Reading an Antibody Interface on a TIGR04563 Family Protein, One Replacement at a Time

The target is a TIGR04563 family protein from Myxococcota, and the sequence shown may be only one domain of it. The binder is an antibody Fv, a heavy-chain variable domain paired with a light-chain variable domain. Structures and outcomes alike are computed, not measured: each effect on binding is a prediction, obtained by scoring interfaces that were themselves modelled. Residues are numbered sequentially along each chain as shown.

Target sequence: MAGTDKRKQSLYFPEEMLKEIQEEANRQDRSLSWVVQQAWKIARDRIKSFPAVNDVTGDERQDPREEGRS

Starting design: VH: EVQLVESGGGLVQPGGSLRLSCAASEFTISDYAMSWVRQAPGKGLEWVSVIYIAGDTLYADSVKGRFTISRDNSKNTLYLQMNSLRAEDTGVYYCARSINARFEYWGQGTLVTVSS VL: DIQMTQSPSSLSASVGDRVTITCQASQDISAELNWYQQKPGKAPKLLIFDADDLETGVPSRFSASGSGTDFTFTISSLQPEDIATYYCHQIWDPPTTFGQGTRLEIK

Folding the sequences together gives this model.
């Protein structure tokens, strides 16, 4: 089966994030993959709105009129 | 070792009631989702019910309103209260411990026979 | 509800044979499928989880593959102790459902 199922991928997570995902999978009695897929479904439109080079929580374009007030 | 021991099966008439027990050892029952799975004679496996870690429950349509899954954490025991029993409820009832929807541990089952 | 259809329903094979069982889901279930072995008079035993991951202690002659709707379970070299009924089990969406089983006998 090597290399023919592109739907299976290995991913790394920060340790605490992985622990939270595992606990949620146990609480709902679901696979880790199922939980991650739900998370993507919830977040996909927001993530797709990020600029390609933005690695912060906002979609911050610099706006001369903004004073940093949120 | 992890063990699950079912009891409470027997012969009962249609319309009757029965309570199954599943005693767990070597783990805390409330830390896992726990399911009942049944098997009619000569037939395949049928999932019946689950109780989740937080205590929520779900039932197969064939048993909704008639069966109640519960647990007593102080006795480390899972229960299945079966009411309004029908001939088609006849079978071996297994309890199973689940993690990530994998039934890793099963009891040996208890036989329920519903017959006139 | 997601229906699971196994093929074949029963199978006779000789020791040493390669045995293949298939399972088809009524909808895409990703890789959310497990395989169980049930020997006569015994409780089921988990062999494979998440379509292709071997449970601890399961001999390497057992393997499985698939995703989406089509799944395959293989015994590479059949042994006498492999007489059992094999079930696939979808775990994508409750109510979780089993295939009808494949009864395997030694010829």
């Amino acid at each position: 089966m090597a290399g023919t199922d592109k739907r299976k991928q290995s991913l790394y997570f920060p340790e605490e994030m992985l622990k939270e995902i595992q606990e949620e999978a146990n609480r709902q009695d679901r696979s880790l993959s199922w939980v991650v897929q739900q998370a993507w479904k919830i977040a996909r439109d927001r993530i797709k709105s990020f600029p390609a080079v933005n690695d912060v929580t906002g979609d911050e374009r610099q706006d001369p009129r903004e004073e940093g007030r949120s | 070792e992890v063990q699950l021991v079912e009891s409470g099966g027997g012969l009962v008439q249609p319309g009757g009631s029965l309570r199954l027990s599943c005693a767990a050892s070597e783990f805390t029952i409330s830390d896992y989702a726990m399911s009942w799975v049944r098997q009619a004679p000569g037939k395949g496996l049928e999932w019946v019910s689950v109780i989740y870690i937080a205590g929520d429950t779900l039932y197969a349509d064939s048993v909704k309103g008639r069966f109640t899954i519960s647990r007593d954490n102080s006795k480390n025991t899972l229960y299945l209260q079966m009411n309004s029993l029908r001939a088609e409820d006849t079978g071996v009832y297994y309890c199973a411990r689940s993690i990530n929807a994998r039934f890793e541990y099963w009891g040996q089952g208890t036989l329920v026979t519903v017959s006139s | 509800d997601i229906q699971m259809t196994q093929s074949p329903s029963s199978l006779s094979a000789s020791v040493g044979d390669r045995v293949t069982i298939t399972c088809q889901a009524s909808q895409d279930i990703s890789a959310e499928l497990n395989w169980y072995q049930q020997k006569p008079g015994k409780a089921p035993k988990l062999l494979i989880f998440d379509a292709d991951d071997l449970e601890t202690g399961v001999p390497s002659r057992f393997s499985a593959s698939g995703s989406g709707t089509d799944f395959t379970f293989t015994i590479s070299s059949l042994q006498p102790e492999d007489i059992a009924t094999y079930y696939c089990h979808q775990i994508w969406d409750p109510p979780t459902t089993f295939g009808q089983g494949t009864r395997l006998e030694i010829k």

In the starting model, the heavy chain gathers around a target loop and the end of the helix before it. Heavy-chain Ala33 sits against target Asp29, Tyr52 lies over Gln28 and Asp29, and Ile53 rests on Asn26 and Arg27. Ser98 hydrogen-bonds to Asp29, the Asn100 side chain reaches the backbone of Arg30, and the backbone of Ala101 bonds to Asp29. The light chain covers the other side. Its Trp92 lies on target Trp34 and Gln37, with Pro94 against Arg30. Its acidic residues face basic ones: Asp28 pairs with Arg7, Asp52 and Asp53 with Lys8, and Asp93 with Arg30. Glu32 hydrogen-bonds to Ser31, and framework Ser67 to Asp5. This design is the first current lead. Each step changes the current lead, and a replacement is carried forward only if the prediction improves.

1. What happens when heavy-chain Ala33, a small CDR-H1 residue resting against target Asp29, becomes lysine (A33K)? The replacement is predicted to be strongly deleterious, and the current lead stays as it was. The model no longer settles on a trustworthy placement, so there are no new contacts to read. Lysine's positive charge might seem welcome beside an aspartate, but its length is probably too much for a spot that alanine fills closely.

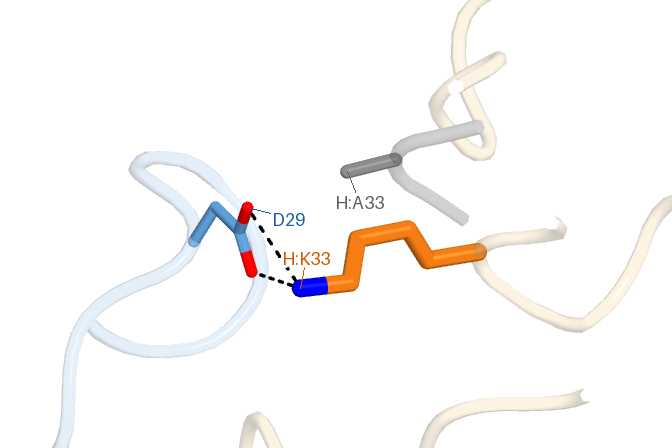
Close-up of heavy-chain A33K with target Asp29; the old side chain is gray, the new one orange and the target blue. Here and below, any dashes link polar atoms that lie close in one sampled model; the discussion ignores those that don't recur across predictions.

2. Heavy-chain Tyr52, in CDR-H2, spreads its ring over target Gln28 and Asp29. Can a small polar side chain stand in for it, as in Y52N? The modelled interface deteriorates, and the tyrosine stays. Again the model gives no reliable placement to inspect. A likely reason is the loss of the broad aromatic surface, which asparagine cannot replace.

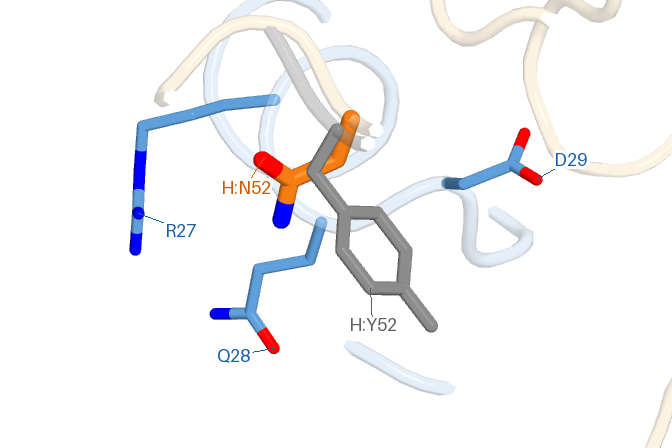
Close-up of heavy-chain Y52N with target Arg27, Gln28 and Asp29.

3. In CDR-H3, heavy-chain Ser98 hydrogen-bonds to target Asp29. Does a larger polar residue, S98N, do the job any better? This replacement is predicted to be about neutral, so serine is kept. Asn98 still hydrogen-bonds to Asp29 and also lies against it. Both side chains are polar, which probably explains why so little changes.

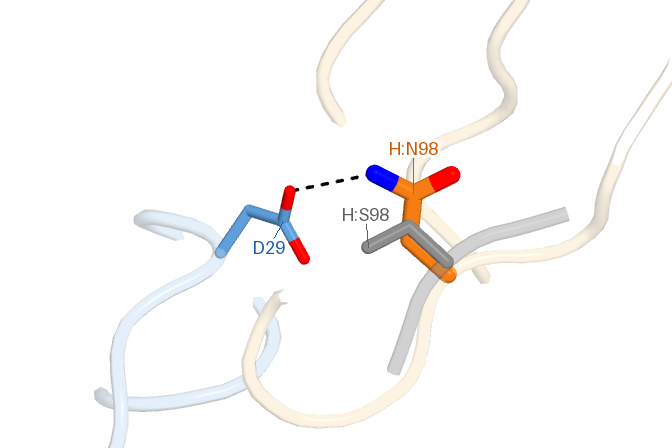
Close-up of heavy-chain S98N with target Asp29.

4. Two heavy-chain residues now change together, I53K/I99R. Ile53 rests on target Asn26 and Arg27, while Ile99, in CDR-H3, only grazes Asn26 and Asp29. What do two positive charges do here? The pair is predicted to bind better and becomes the current lead. Lys53 hydrogen-bonds to Asn26 and lies along it, while Arg99 has only slight contact with Asp29. The whole pose shifts: heavy-chain Asp56 gains a salt bridge with Arg27, and the backbones of Asn100 and Ala101 bond to Asp29, while light-chain Asp28, Glu32 and Asp52 lose their contacts with Arg7, Ser31 and Lys8. Exchanging greasy side chains for polar ones may suit this polar surface, but the step cannot say which replacement matters more.

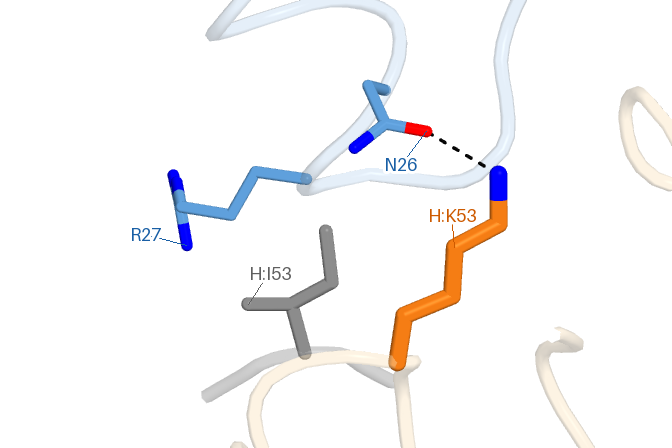
Close-up of heavy-chain I53K with target Asn26 and Arg27.

5. Is the new lysine at heavy-chain position 53 needed, or will a shorter polar residue do? K53N tests this, starting from a lysine that hydrogen-bonds to target Asn26. The result is a much poorer predicted binder, and lysine stays. Asn53 makes only marginal contact with Asn26 and Arg27. Heavy-chain Asp56 loses its salt bridge with Arg27, and light-chain Asp28, Glu32 and Asp52 return to their earlier partners. Asparagine is probably too short to hold the contact that lysine makes.

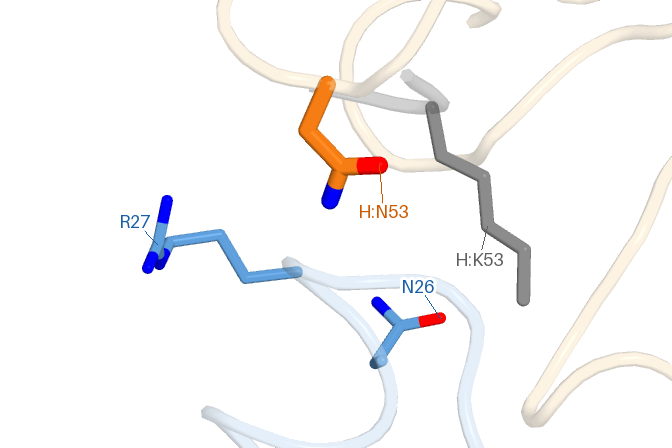
Close-up of heavy-chain K53N with target Asn26 and Arg27.

6. Next come heavy-chain N100D and light-chain D93P together. The backbone of Asn100 bonds to target Asp29 and its side chain lies on Arg30; light-chain Asp93, in CDR-L3, hydrogen-bonds to Gln38 and forms a salt bridge with Lys41. Does moving a negative charge from one chain to the other pay? The pair is predicted to bind worse, and neither replacement is kept. Asp100 does gain a salt bridge with Arg30 and a hydrogen bond to the backbone of Ser31, but Pro93 has no lasting contact, and the salt bridge between heavy-chain Asp56 and Arg27 disappears. A new negative charge so close to Asp29 may offset some of the gain, though the two replacements cannot be judged apart.

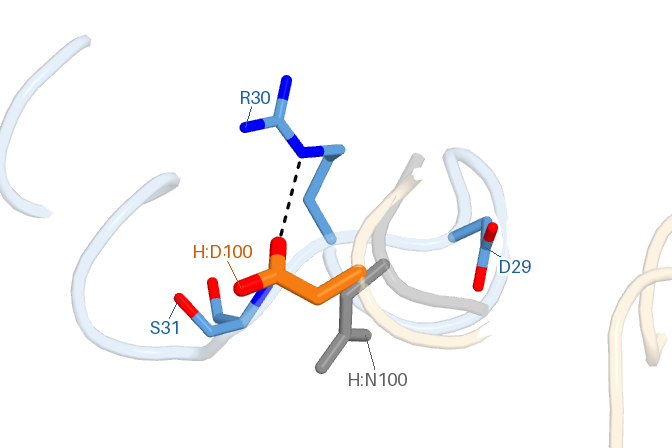
Close-up of heavy-chain N100D with target Asp29, Arg30 and Ser31.

7. Three replacements arrive at once: heavy-chain Y52H with light-chain E32S/D52N. Tyr52 covers target Gln28 and Asp29, Glu32 lies against Trp34, and Asp52 now forms a salt bridge with Arg7. Can the interface spare a larger ring and two negative charges? The modelled interface improves, and all three join the current lead. His52 rests on Gln28 alone, Ser32 has little contact, and Asn52 keeps a hydrogen bond to Arg7. Light-chain Asp53 gains a salt bridge with Arg7, despite lying near the like-charged Asp5, and the backbone of Asp50 bonds to Arg7 too. Salt bridges from heavy-chain Asp56 to Arg27 and light-chain Asp93 to Lys41 are lost. With gains and losses mixed, the contacts do not show which replacement helps.

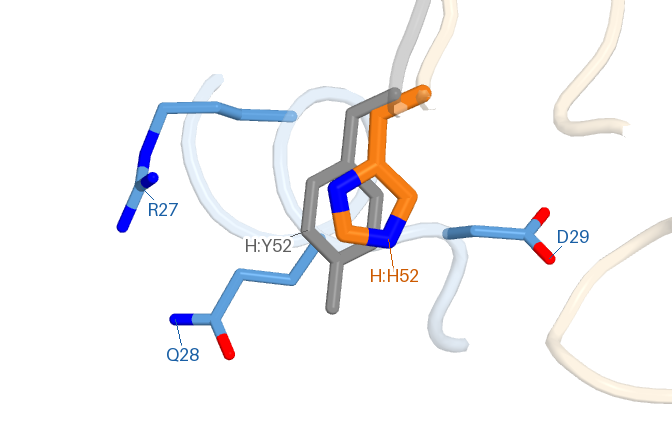
Close-up of heavy-chain Y52H with target Arg27, Gln28 and Asp29.

8. Heavy-chain Arg99 has only slight contact with target Asp29. Does it matter which positive residue sits there, as R99K asks? Hardly: the replacement is predicted to be neutral, and arginine remains. Lys99 touches Asp29 just as lightly, although light-chain Ile91 no longer rests on Arg30. The shared positive charge is the simplest explanation for the similar result.

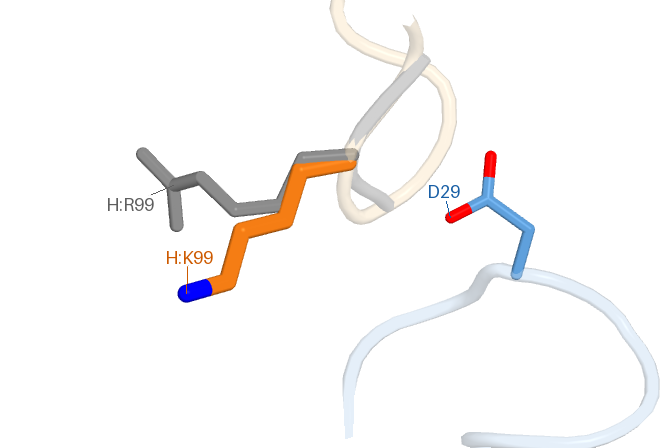
Close-up of heavy-chain R99K with target Asp29.

9. Light-chain Pro95, in CDR-L3, has no lasting contact with the target. Could P95L still make a difference? It is predicted to be beneficial, and Leu95 enters the current lead. The leucine makes no lasting contact either; the changes appear elsewhere. The heavy-chain His52 side chain now hydrogen-bonds to the backbone of Arg27, Asp56 regains its salt bridge with Arg27, and the backbone of light-chain Asp93 bonds to Arg30, while Asp93 gives up its bond to Gln38. Any benefit is presumably indirect, since direct contact does not explain it.

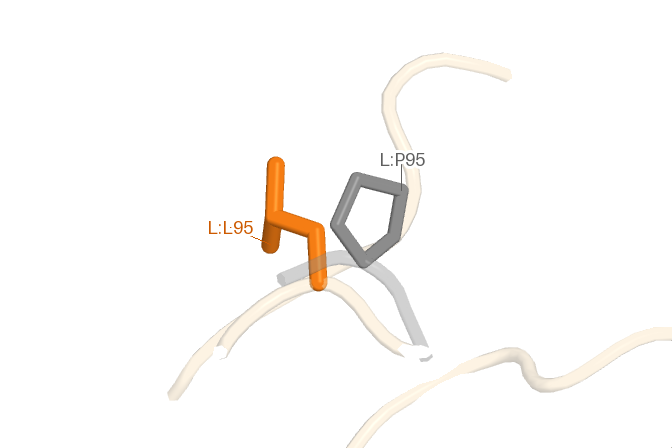
Close-up of light-chain P95L, with no target residue close enough to be drawn.

10. Its neighbor, light-chain Pro94, lies against target Trp34. What if a long, charged side chain takes that place, P94R? The prediction barely moves, and proline is retained. Arg94 still covers Trp34, but heavy-chain His52 and Asp56 both lose their bonds to Arg27. The preserved cover over the tryptophan may be what keeps the result level.

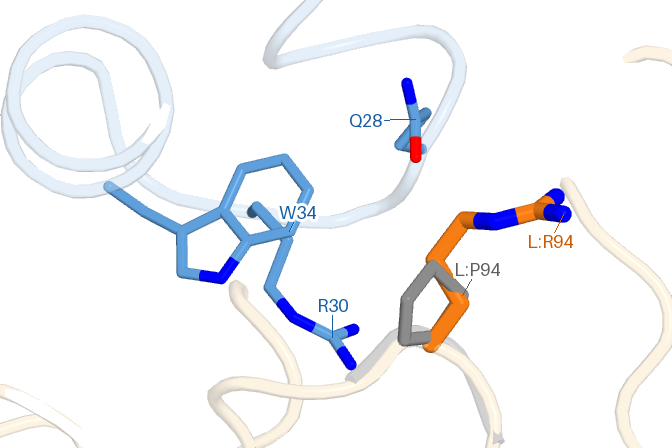
Close-up of light-chain P94R with target Gln28, Arg30 and Trp34.

11. Heavy-chain Ala101 is tied to target Asp29 by backbone hydrogen bonds and lies against Arg30. Does filling this position with a large aromatic ring, A101W, add useful contact? The tryptophan version is a poorer predicted binder, so alanine stays. Trp101 reaches the backbone of Gln28 and lies on Asp29 and Arg30, but heavy-chain Asn100 loses its contact with Arg30 and Ser31, and light-chain Asp50 its backbone bond to Arg7. The bulky ring probably crowds out neighbors that were already well placed.

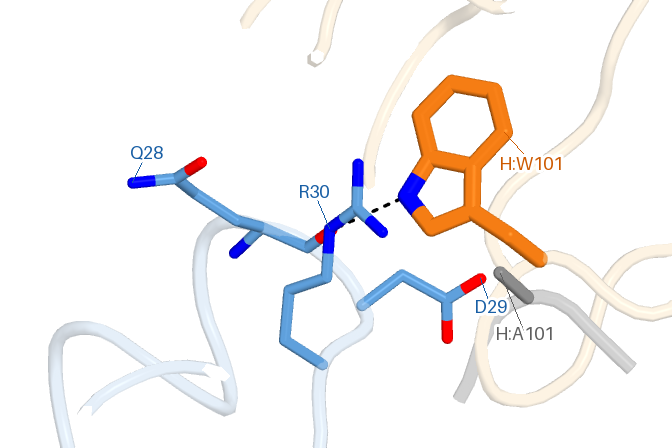
Close-up of heavy-chain A101W with target Gln28, Asp29 and Arg30.

12. Heavy-chain A33T and light-chain P94L are now made together. Ala33 sits against target Asp29 and Pro94 against Trp34; will modest changes in size be tolerated at both? They are, with no clear gain: the pair is predicted to be about neutral, and the current lead is unchanged. Thr33 still rests on Asp29, and Leu94 covers Trp34 and reaches Gln28, though heavy-chain Asp56 loses its salt bridge with Arg27. Both new side chains are probably small enough to keep the original contacts.

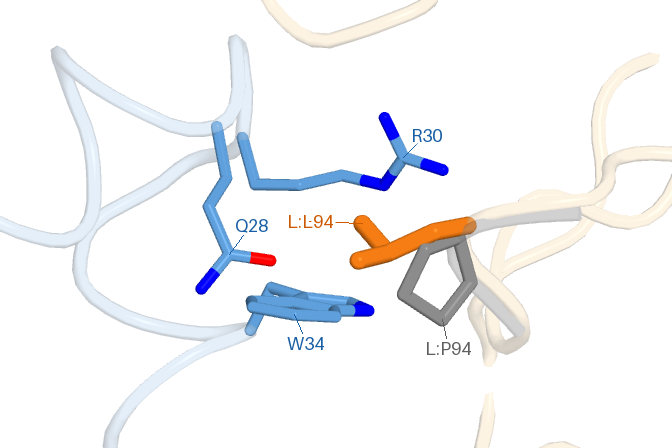
Close-up of light-chain P94L with target Gln28, Arg30 and Trp34.

13. What if tyrosine returns to heavy-chain position 52 while light-chain Ile91 is trimmed, H52Y with I91V? His52 hydrogen-bonds to the backbone of target Arg27 and rests on Gln28; the backbone of Ile91 bonds to Arg30 and Trp34. The two replacements leave the prediction about level, and neither is adopted. Tyr52 covers Gln28 and Asp29 but loses the bond to Arg27, and Val91 keeps only the backbone bond to Arg30. At position 52, one aromatic ring may simply be doing much the same work as the other.

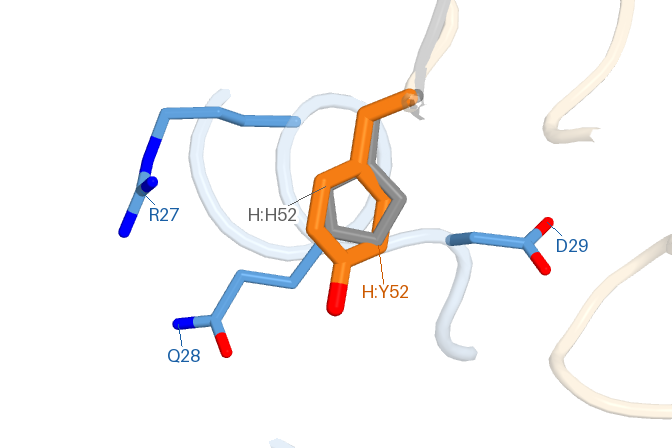
Close-up of heavy-chain H52Y with target Arg27, Gln28 and Asp29.

14. How much is the hydrogen bond from heavy-chain Ser98 to target Asp29 worth? S98A removes the group that makes it. The replacement is predicted to be neutral, and serine stays. Ala98 has only faint contact with Asp29. Since other heavy-chain residues also hold Asp29, this one bond may be largely redundant.

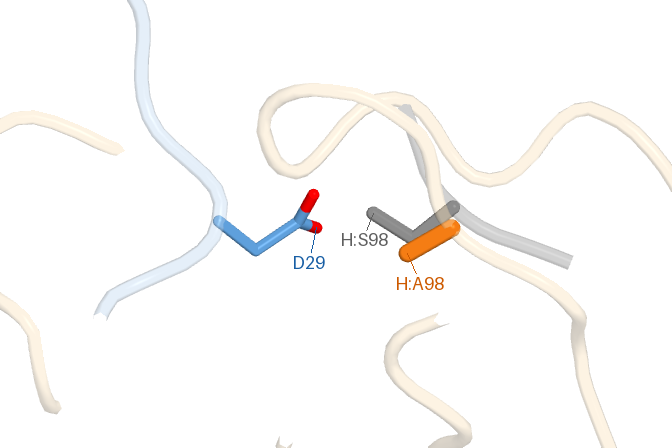
Close-up of heavy-chain S98A with target Asp29.

15. Finally, heavy-chain D56N is combined with light-chain Q27Y/I91Q. Asp56 forms a salt bridge with target Arg27, Gln27 just reaches Lys41, and the backbone of Ile91 bonds to Arg30 and Trp34. Can new light-chain contacts make up for a lost charge? Together they are predicted to bind worse, and none is kept. Tyr27 does lie on Lys41, and Gln91 adds a side-chain bond to Arg30, but Asn56 scarcely meets Arg27, and heavy-chain His52 loses its bond there too. Asparagine lacks the negative charge that pairs with arginine, yet earlier steps lost that salt bridge without a predicted penalty, so the cause remains open.

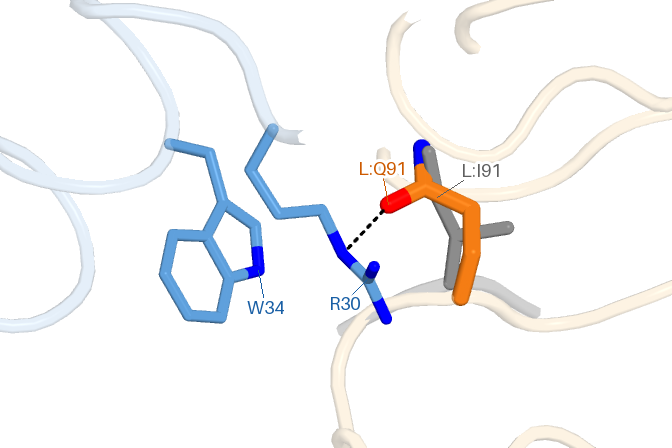
Close-up of light-chain I91Q with target Arg30 and Trp34.

The best design overall is therefore the lead from step 9, carrying heavy-chain I53K/Y52H/I99R and light-chain E32S/D52N/P95L. It is predicted to bind far better than the starting design.

Final design: VH: EVQLVESGGGLVQPGGSLRLSCAASEFTISDYAMSWVRQAPGKGLEWVSVIHKAGDTLYADSVKGRFTISRDNSKNTLYLQMNSLRAEDTGVYYCARSRNARFEYWGQGTLVTVSS VL: DIQMTQSPSSLSASVGDRVTITCQASQDISASLNWYQQKPGKAPKLLIFDANDLETGVPSRFSASGSGTDFTFTISSLQPEDIATYYCHQIWDPLTTFGQGTRLEIK

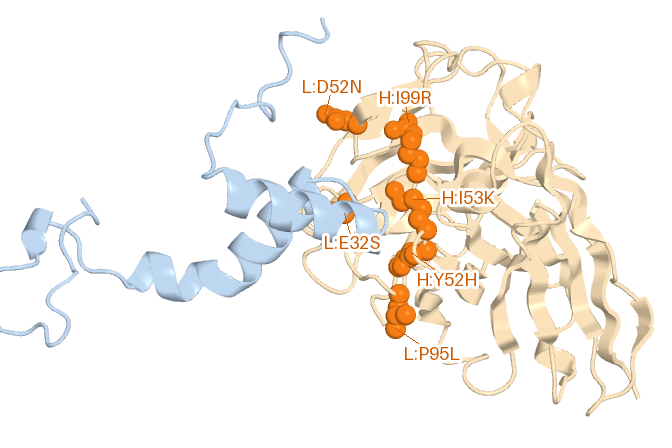
The whole final complex, target pale blue and binder pale orange, with the side chains that differ from the start as orange spheres.

What does this target want from a binder? On the heavy chain, the predictions favor a close fit around Asp29. Position 33 should stay small: alanine serves, threonine seems tolerated, and lysine does not. Alanine at 101 is preferred to tryptophan, while position 98 accepts serine, asparagine or alanine. Position 52 favors an aromatic ring, histidine or tyrosine, over asparagine. The clearest single preference is at position 53, where lysine, bonded to Asn26, far outperforms asparagine. Position 99 takes arginine or lysine equally well. An acid at position 56 can pair with Arg27, but its value is unproven.

On the light chain, Trp92 lies across Trp34 and its helix neighbors in the final model, though no step tests it. Position 94 needs only to keep Trp34 covered, which proline and arginine do, and apparently leucine. Near Arg7, a mix of polar and acidic residues at positions 52 and 53 works in the final model, and leucine at 95 helps without touching the target.

What the predictions advise against is a long side chain at heavy-chain 33, bulk at 101, and a short residue at 53. They also warn against counting contacts: several replacements gain a bond and still fare worse.